# Side-chain swaps in a minibinder against phage T3 gene 1.7 protein

Our target was the gene 1.7 protein of Enterobacteria phage T3.

Target sequence: MLQHHWNKPDLEARFPVNSVVRYSGGGLKRILGMSGVVTGHSHTGLVKVRFGTQYAEVLPNNLIPLPKADVKTPNVEAPKTEVKSDVTHPNHYMLFDNVEAIEVIARSMTVEAFRGYCLGNILKYRLRAGKKSELATMDKDLKKAAFYQELFDKHRGLCYDAS

Starting binder: QSIALQLAMIKELFQEDPKGAIKKIGKLAKKTGDKNIILMYKNSKKLEKQGELDLVDMLISYNIIYFKMLEQ

Co-folded model of the target and the binder:
Amino acid sequence: MLQHHWNKPDLEARFPVNSVVRYSGGGLKRILGMSGVVTGHSHTGLVKVRFGTQYAEVLPNNLIPLPKADVKTPNVEAPKTEVKSDVTHPNHYMLFDNVEAIEVIARSMTVEAFRGYCLGNILKYRLRAGKKSELATMDKDLKKAAFYQELFDKHRGLCYDAS
Amino acid sequence: QSIALQLAMIKELFQEDPKGAIKKIGKLAKKTGDKNIILMYKNSKKLEKQGELDLVDMLISYNIIYFKMLEQ
């Protein structure tokens, strides 16, 4: 392929959850040559793999699919909530003032996490607006608060646990 | 090689060698001159000094998705 496949359905087709893979090389020296079980896929284009007790997100190009016939380790689905620790540091996403990034953020979260992210930003900008001494700066912060309210309503359907 | 792919390689390395991964962000910033990558490098260095490596990981992830969207 000319480019790395970035969409999640393509990764699911090439590296199904519960399939067995080997880490053949790349930046992770500690797991070099280890076999593991695919536990999930990310929108960043990485494959989530459990190598014994270790968890790693690895490039598809660094994995070799293995036959499943003699898998010793039990098949385990990826941990449901540990992949998404999105509520841990929601305010640091503010370093990227990009409207299109909000769609990416929503796709990376549960509905409940995305609700908390949007609500947190609404509160942040309302509180900042109340502290501002200049009308133009206050108006900008109030518009950002209104934007996040609208953002949740429009994009909640993109969250990976929607419907 | 696309910027999104190079950042994905950096994200993989970050799991084992955060300092080396951040250095590679700096090299990519110099090579490309891209304002977003330059800002990512500056913020990564700041967050590293604060011991906030989980936030650096999230910052790298955000930029992978951002450049992936631009390159489509």
């Amino acid at each position: 392929m000319l480019q790395h496949h970035w969409n999640k359905p393509d990764l699911e087709a090439r590296f199904p959850v519960n399939s067995v893979v080997r880490y053949s090389g790349g930046g992770l020296k500690r797991i070099l040559g280890m076999s593991g079980v695919v536990t999930g896929h990310s929108h960043t284009g990485l494959v989530k793999v459990r190598f014994g007790t270790q968890y790693a997100e690895v490039l598809p190009n660094n994995l070799i699919p293995l036959p499943k016939a003699d898998v010793k380790t039990p098949n385990v689905e990826a941990p449901k909530t540990e992949v998404k620790s999105d509520v841990t540091h929601p305010n640091h996403y503010m370093l990227f003032d990009n409207v299109e990034a909000i769609e990416v953020i929503a796709r990376s979260m549960t509905v409940e996490a995305f609700r908390g992210y949007c609500l947190g930003n609404i509160l942040k900008y309302r509180l900042r607006a109340g502290k501002k001494s200049e009308l133009a700066t206050m108006d900008k912060d109030l518009k950002k608060a209104a934007f996040y309210q609208e953002l949740f309503d429009k994009h909640r359907g993109l969250c990976y646990d929607a419907s | 090689q696309s910027i999104a792919l190079q950042l994905a390689m950096i994200k993989e390395l970050f799991q084992e060698d955060p300092k080396g991964a951040i250095k590679k962000i700096g090299k990519l910033a110099k090579k490309t001159g891209d304002k977003n990558i330059i800002l990512m490098y500056k913020n990564s260095k700041k967050l590293e000094k604060q011991g906030e490596l989980d936030l650096v990981d999230m910052l790298i992830s955000y930029n992978i998705i951002y450049f992936k969207m631009l390159e489509q």

Every structure and every shift in binding here was predicted by computer, and none was checked by experiment.

## The helix 1 glutamates and the start of helix 4

The first mutant carried two swaps, E16D and L55V. In binder helix 1, Glu16 had lain against target Leu28, Lys29 and Arg30, hydrogen-bonding to that loop's backbone, while Leu55 in helix 4 had touched target His92. The predicted grip stayed about as it was, so the starting binder remained the working design.

In a shifted pose, Asp16 traded the backbone bonds for a salt bridge to target Arg30, and Val55 met target Arg126 and Leu127. Gains and losses may have cancelled.

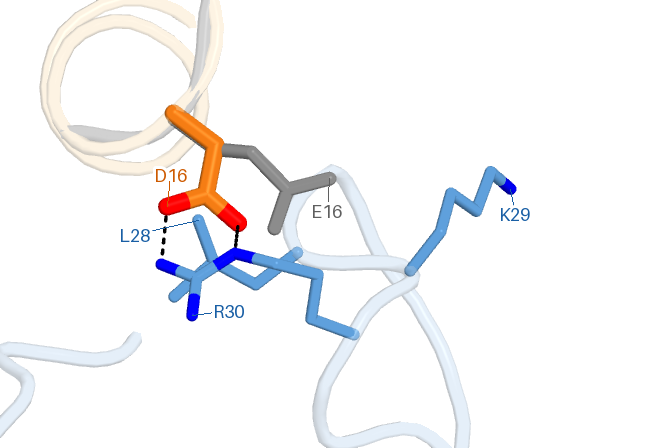
E16D beside target Leu28, Lys29 and Arg30, with the old side chain gray, the new one orange and target residues blue. The close-ups each come from a single predicted structure, whose polar contacts are dashed; the discussion ignores those that don't recur across predictions.

Next came E12L. Binder Glu12, also in helix 1, had hydrogen-bonded to target Tyr23 and Asn62 and to the backbone of Gly27 and Leu59. The binder bearing E12L was predicted to engage the target far less tightly than the working design. It could not be placed reliably, plausibly because a leucine side chain cannot accept any of those hydrogen bonds.

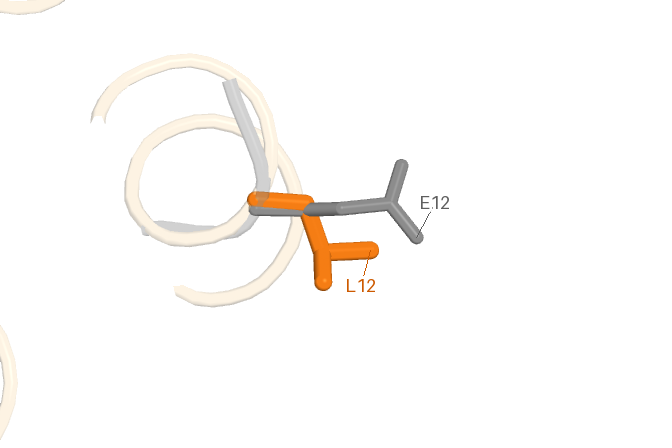
E12L, with the old binder laid onto the new pose.

## Helix 3, the following loop and helix 4

N36D and E52K changed binder Asn36 in helix 3 and Glu52 in a loop, neither of which had kept steady contact with the target. Predicted binding by this mutant surpassed that of the working design, and both swaps were carried forward.

Neither new residue made a lasting contact either. The pose moved, and binder Lys68 switched its hydrogen bond from the backbone of target His43 to that of Thr44. Those contacts did not explain the gain.

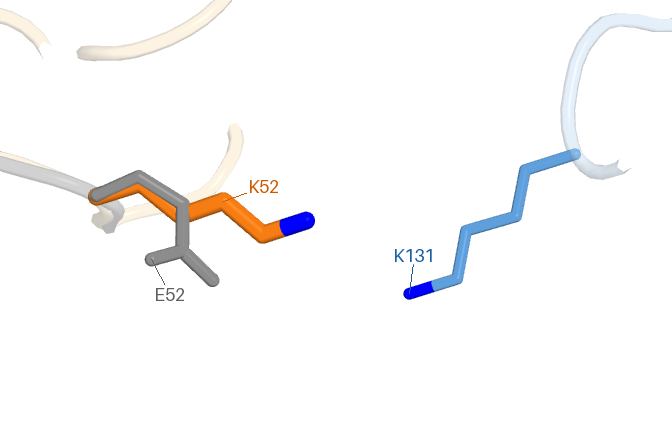
E52K near target Lys131.

L55N and L70K replaced two helix 4 leucines that had no regular target partner in the working design. Following these swaps, the modelled complex showed essentially unchanged binding, and the mutant was set aside.

Asn55 hydrogen-bonded to the backbone of target Ser133 and touched Met138, while Lys70 reached target Leu119. But the repositioned binder lost contacts from Ile65 and Lys68 to the target's His43–Thr44 loop, perhaps an even trade.

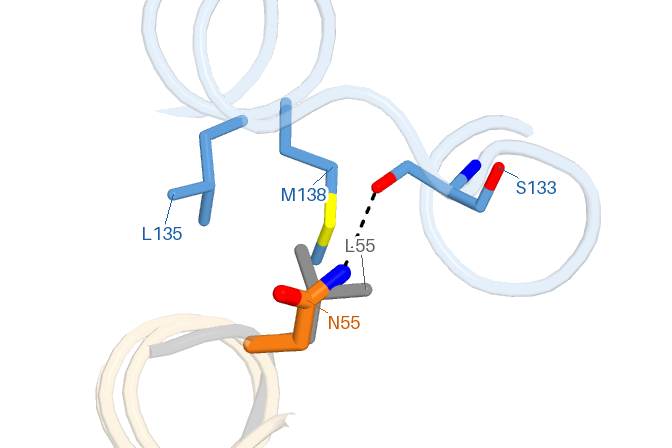
L55N with target Ser133, Leu135 and Met138.

Also in helix 4 came I65V and K68M. Binder Ile65 had rested on target His43 and Thr44, and Lys68 had bonded to the Thr44 backbone. Swapped into the working design, the pair did not appreciably alter predicted binding and was not kept.

With another change of pose, Val65 met target Leu2 and Leu119, and Met68 lay along target His4, His5, Trp6 and Thr44. The new packing may have made up for the hydrogen bond that methionine could not donate.

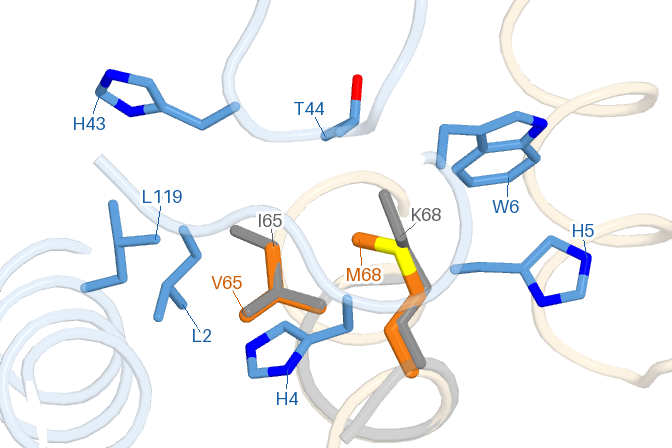
K68M and I65V among target Leu2, His4, His5, Trp6, His43, Thr44 and Leu119.

## Helix 1 and the far end of helix 4

E16I and K68F put hydrophobic side chains at two charged positions. Binder Glu16 had bonded to the backbone of target Lys29 and Arg30, and binder Lys68 to that of target Thr44. After these swaps, the binder was expected to bind far more loosely.

No trustworthy pose emerged. Losing the polar contacts was a likely cause, and since position 68 had already tolerated methionine, I would suspect Glu16, though the bulky phenylalanine could not be cleared.

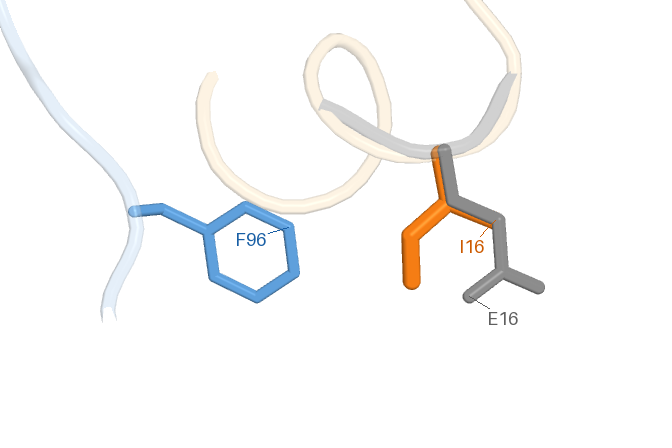
E16I in an overlay of the two binders, with target Phe96 drawn.

Then E16D returned, now with M69K. Binder Glu16 had held the target's Leu28–Arg30 loop, and Met69 in helix 4 had touched target His5. The predicted grip was loosened greatly.

Yet Asp16 kept the backbone bonds and added a salt bridge to target Arg30, and Lys69 still touched target His5. Binder Ile65 left target His43 and Thr44, but that had happened before without a penalty. The contacts offered no good explanation for so large a drop.

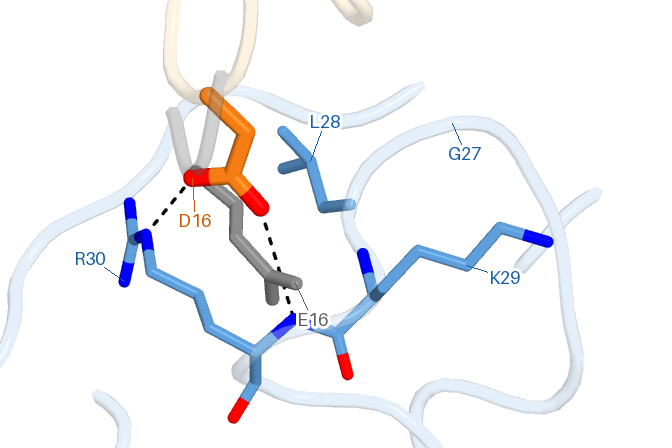
E16D with target Gly27, Leu28, Lys29 and Arg30.

Another mutant combined Q15V and Y66L. Gln15 in helix 1 had leaned on target Glu57 and bonded to its backbone, whereas Tyr66 in helix 4 had lacked a steady partner. Computed binding trailed that of the working design.

Val15 now touched target Leu28 and Tyr93, and Leu66 found target Phe147. As the pose shifted, binder Glu12 and Leu13 lost their contacts with target Gly27. Glutamine's hydrogen bond may have helped to position helix 1, although neither swap was tested alone.

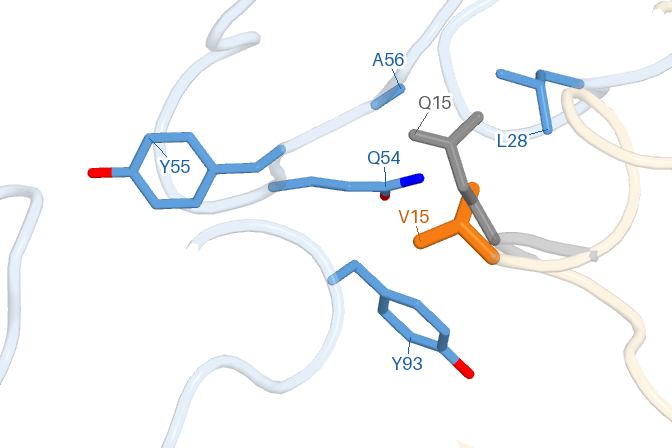
Q15V with target Leu28, Gln54, Tyr55, Ala56 and Tyr93.

Y66M and Q72H changed that same tyrosine and the binder's terminal Gln72, which had only grazed target His5. The resulting complex showed about the same predicted binding, so the working design stood.

Met66 settled among target Ile105, Tyr117, Phe147 and Tyr148, suitable company for a flexible hydrophobic chain, and His72 touched target Trp6. Helix 4 meanwhile gave up its contacts with target His43 and Thr44, possibly offsetting those additions.

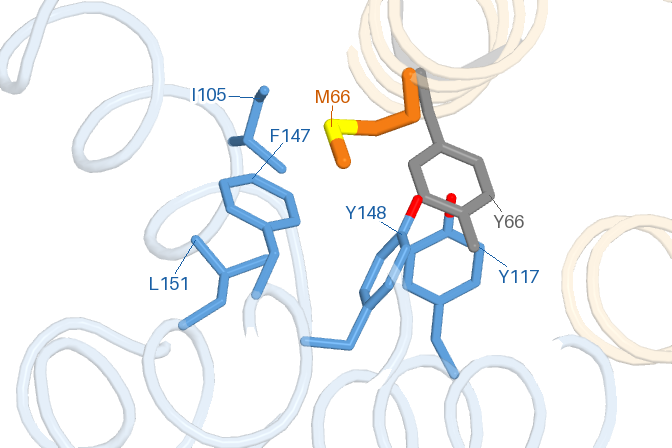
Y66M among target Ile105, Tyr117, Phe147, Tyr148 and Leu151.

E12N and E16V replaced both of the binder glutamates that had bonded to the target's Gly27–Arg30 backbone. Introduced into the working design, they severely impaired predicted binding.

The binder's position became uncertain. Asparagine is shorter than glutamate and uncharged, and valine's side chain cannot hydrogen-bond, so the polar network probably failed, though we could not divide the blame.

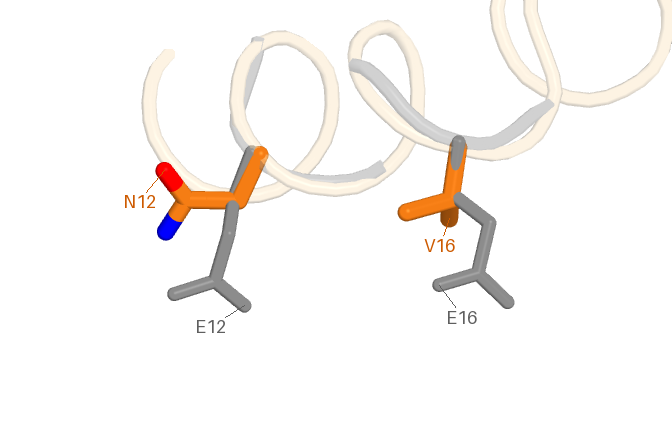
E12N and E16V, with the old binder superimposed on the new pose.

## The first turns of helix 4

Now consider L55N with M58K. Neither binder Leu55 nor Met58 had touched the target consistently. After these swaps, the binder was predicted to bind slightly tighter, and it became the working design.

Asn55 again bonded to the backbone of target Ser133. Lys58 lay against target Leu135 and Met138 and formed a salt bridge with Asp139, a site suited to lysine's greasy stem and charged tip. In the shifted pose, binder Ile65 moved from target His43 and Thr44 to Ala145. Since L55N had brought no gain alongside L70K, Lys58 may have mattered, but no mutant isolated it.

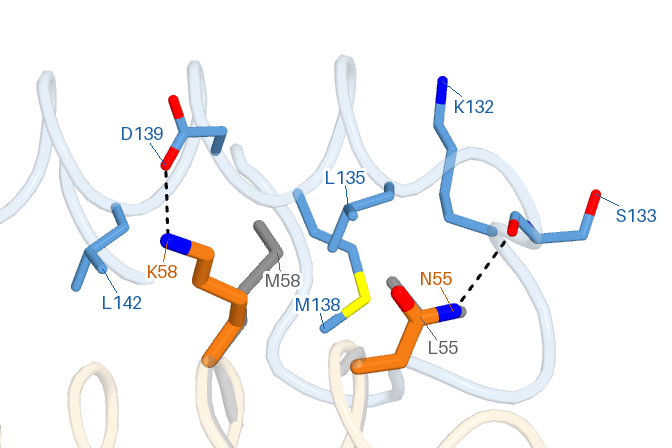
M58K and L55N with target Lys132, Ser133, Leu135, Met138, Asp139 and Leu142.

## Position 12 and the site around target Tyr23

E12I took us back to binder Glu12, still hydrogen-bonded to target Tyr23, Asn62, Gly27 and Leu59. The swap loosened the modelled grip drastically and left no dependable pose. Target Leu28, Val58 and Leu59 made this site partly hydrophobic, but a nonpolar side chain apparently could not stand in for the hydrogen bonds.

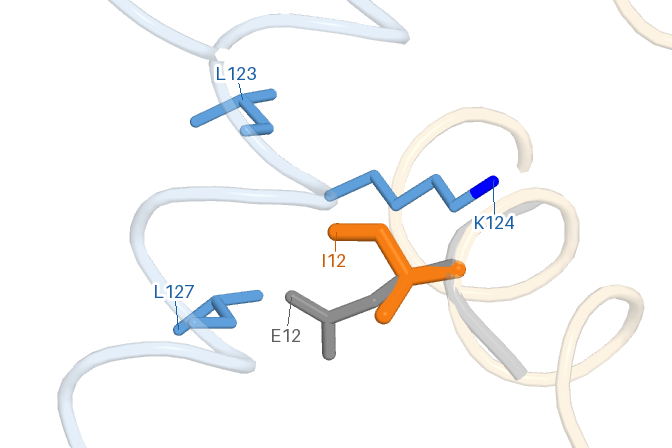
E12I in an overlay of the two binders, with target Leu123, Lys124 and Leu127 drawn.

E12R reversed the charge of that same glutamate beside target Tyr23 and Asn62. The binder bearing it was predicted to engage the target far less tightly than the working design, again without a reliable placement. Arginine is longer and donates hydrogen bonds, probably a poor match for a site that had been donating them to a carboxylate.

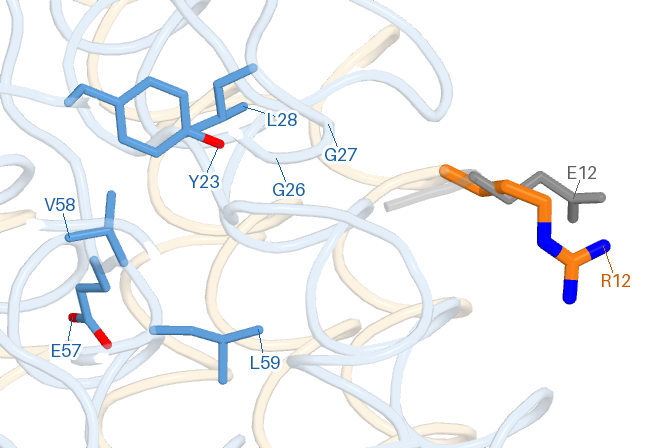
E12R with target Tyr23, Gly26, Gly27, Leu28, Glu57, Val58 and Leu59.

## The packing faces of helices 4 and 1

M69K then appeared alone. By now, binder Met69 had nestled against target Cys118, Leu119, Ile122, Gln149 and Phe152. This mutant was computed to engage the target about as tightly as the working design and was not retained.

Lys69 kept the contact with target Gln149 and formed a salt bridge with Asp153, perhaps repaying the lost hydrophobic packing. Recall that the same swap had accompanied a large predicted loss earlier, so its effect may have depended on the surrounding sequence and pose.

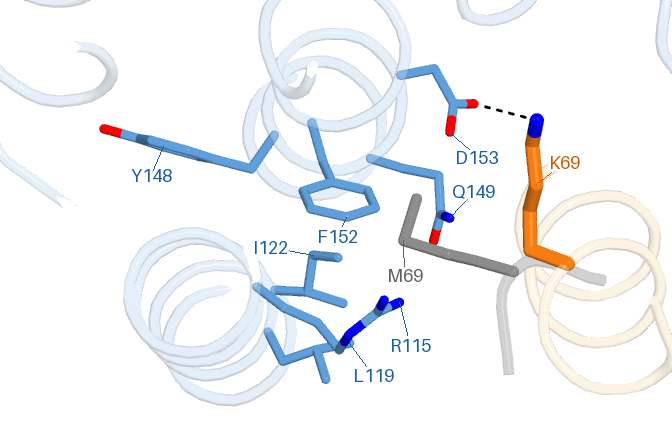
M69K with target Leu119, Ile122, Gln149, Phe152 and Asp153 among the residues drawn.

A8N enlarged binder Ala8 in helix 1, which had only brushed target Thr44, Leu46 and Leu59. Predicted binding resembled that of the working design, so alanine stayed.

Asn8 hydrogen-bonded to target Thr44 and sat against Leu46 and Leu59. However, binder Glu12 lost its packing against target Leu59, and binder Lys68 left target Trp6, which may have absorbed any benefit.

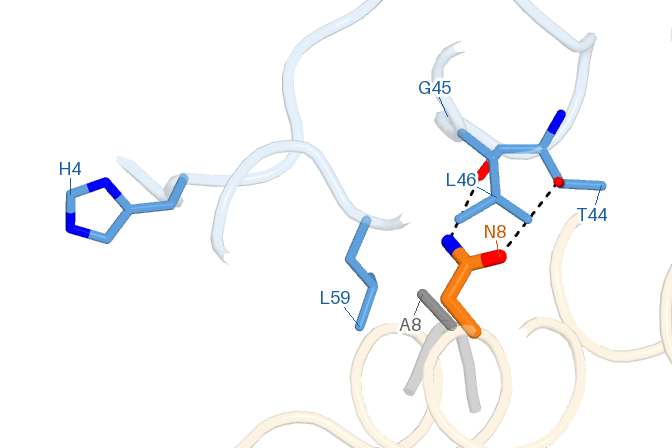
A8N with target His4, Thr44, Gly45, Leu46 and Leu59.

Y62V trimmed the middle of helix 4. Binder Tyr62 had bonded to the backbone of target Ile122 and pressed against Ile122, Arg126, Asp141, Leu142 and Ala145. Following Y62V, the complex showed improved predicted binding, and the swap was kept.

Val62 touched only target Arg126 and Leu142. Elsewhere, the backbones of binder Asp36 and Leu70 gained hydrogen bonds to target Arg126 and Arg115, respectively, and binder Lys52 bonded to the backbone of target Ser133. Removing the large ring may have let the surrounding surfaces fit together better.

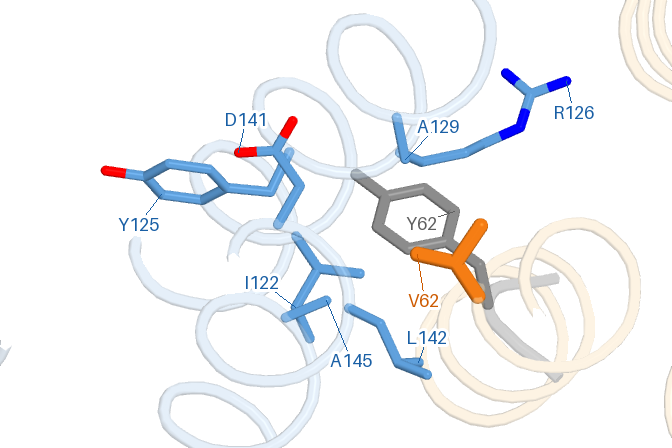
Y62V with target Ile122, Tyr125, Arg126, Ala129, Asp141, Leu142 and Ala145.

## The whole interface

That mutant was the best design overall. It carried N36D, E52K, L55N, M58K and Y62V, had a confidently modelled interface, and was predicted to bind far better than the starting binder.

Final binder: QSIALQLAMIKELFQEDPKGAIKKIGKLAKKTGDKDIILMYKNSKKLEKQGKLDNVDKLISVNIIYFKMLEQ

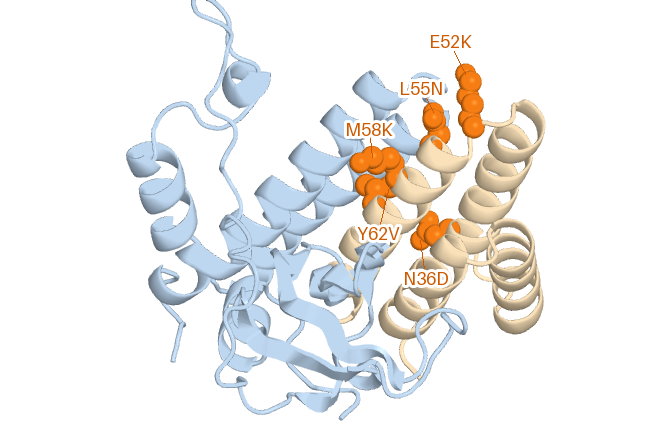
The final complex, with the target pale blue, the binder pale orange and side chains that differ from the start as orange spheres.

So what did this target want? Above all, the predictions favored glutamate at binder position 12, accepting hydrogen bonds from target Tyr23, Asn62 and nearby backbone. Less certainly, because the swaps came in pairs, they favored an acidic residue at 16 facing target Lys29 and Arg30, with glutamate the safer choice, and glutamine at 15 beside target Glu57.

Along helix 4, they favored Asn55 and Lys58 together, reaching target Ser133 and Asp139, and a compact valine at 62. Binder Ile65, Tyr66 and Met69 supplied hydrophobic packing around target Ile122. The binder's Asp36 and Lys52 were favored as a pair and ended up meeting target Arg126 and Ser133.

The predictions argued against hydrophobic or positive side chains at 12, and probably against hydrophobic ones at 15 and 16. They also argued against tyrosine at 62, where a smaller side chain touched less of the target and still did better.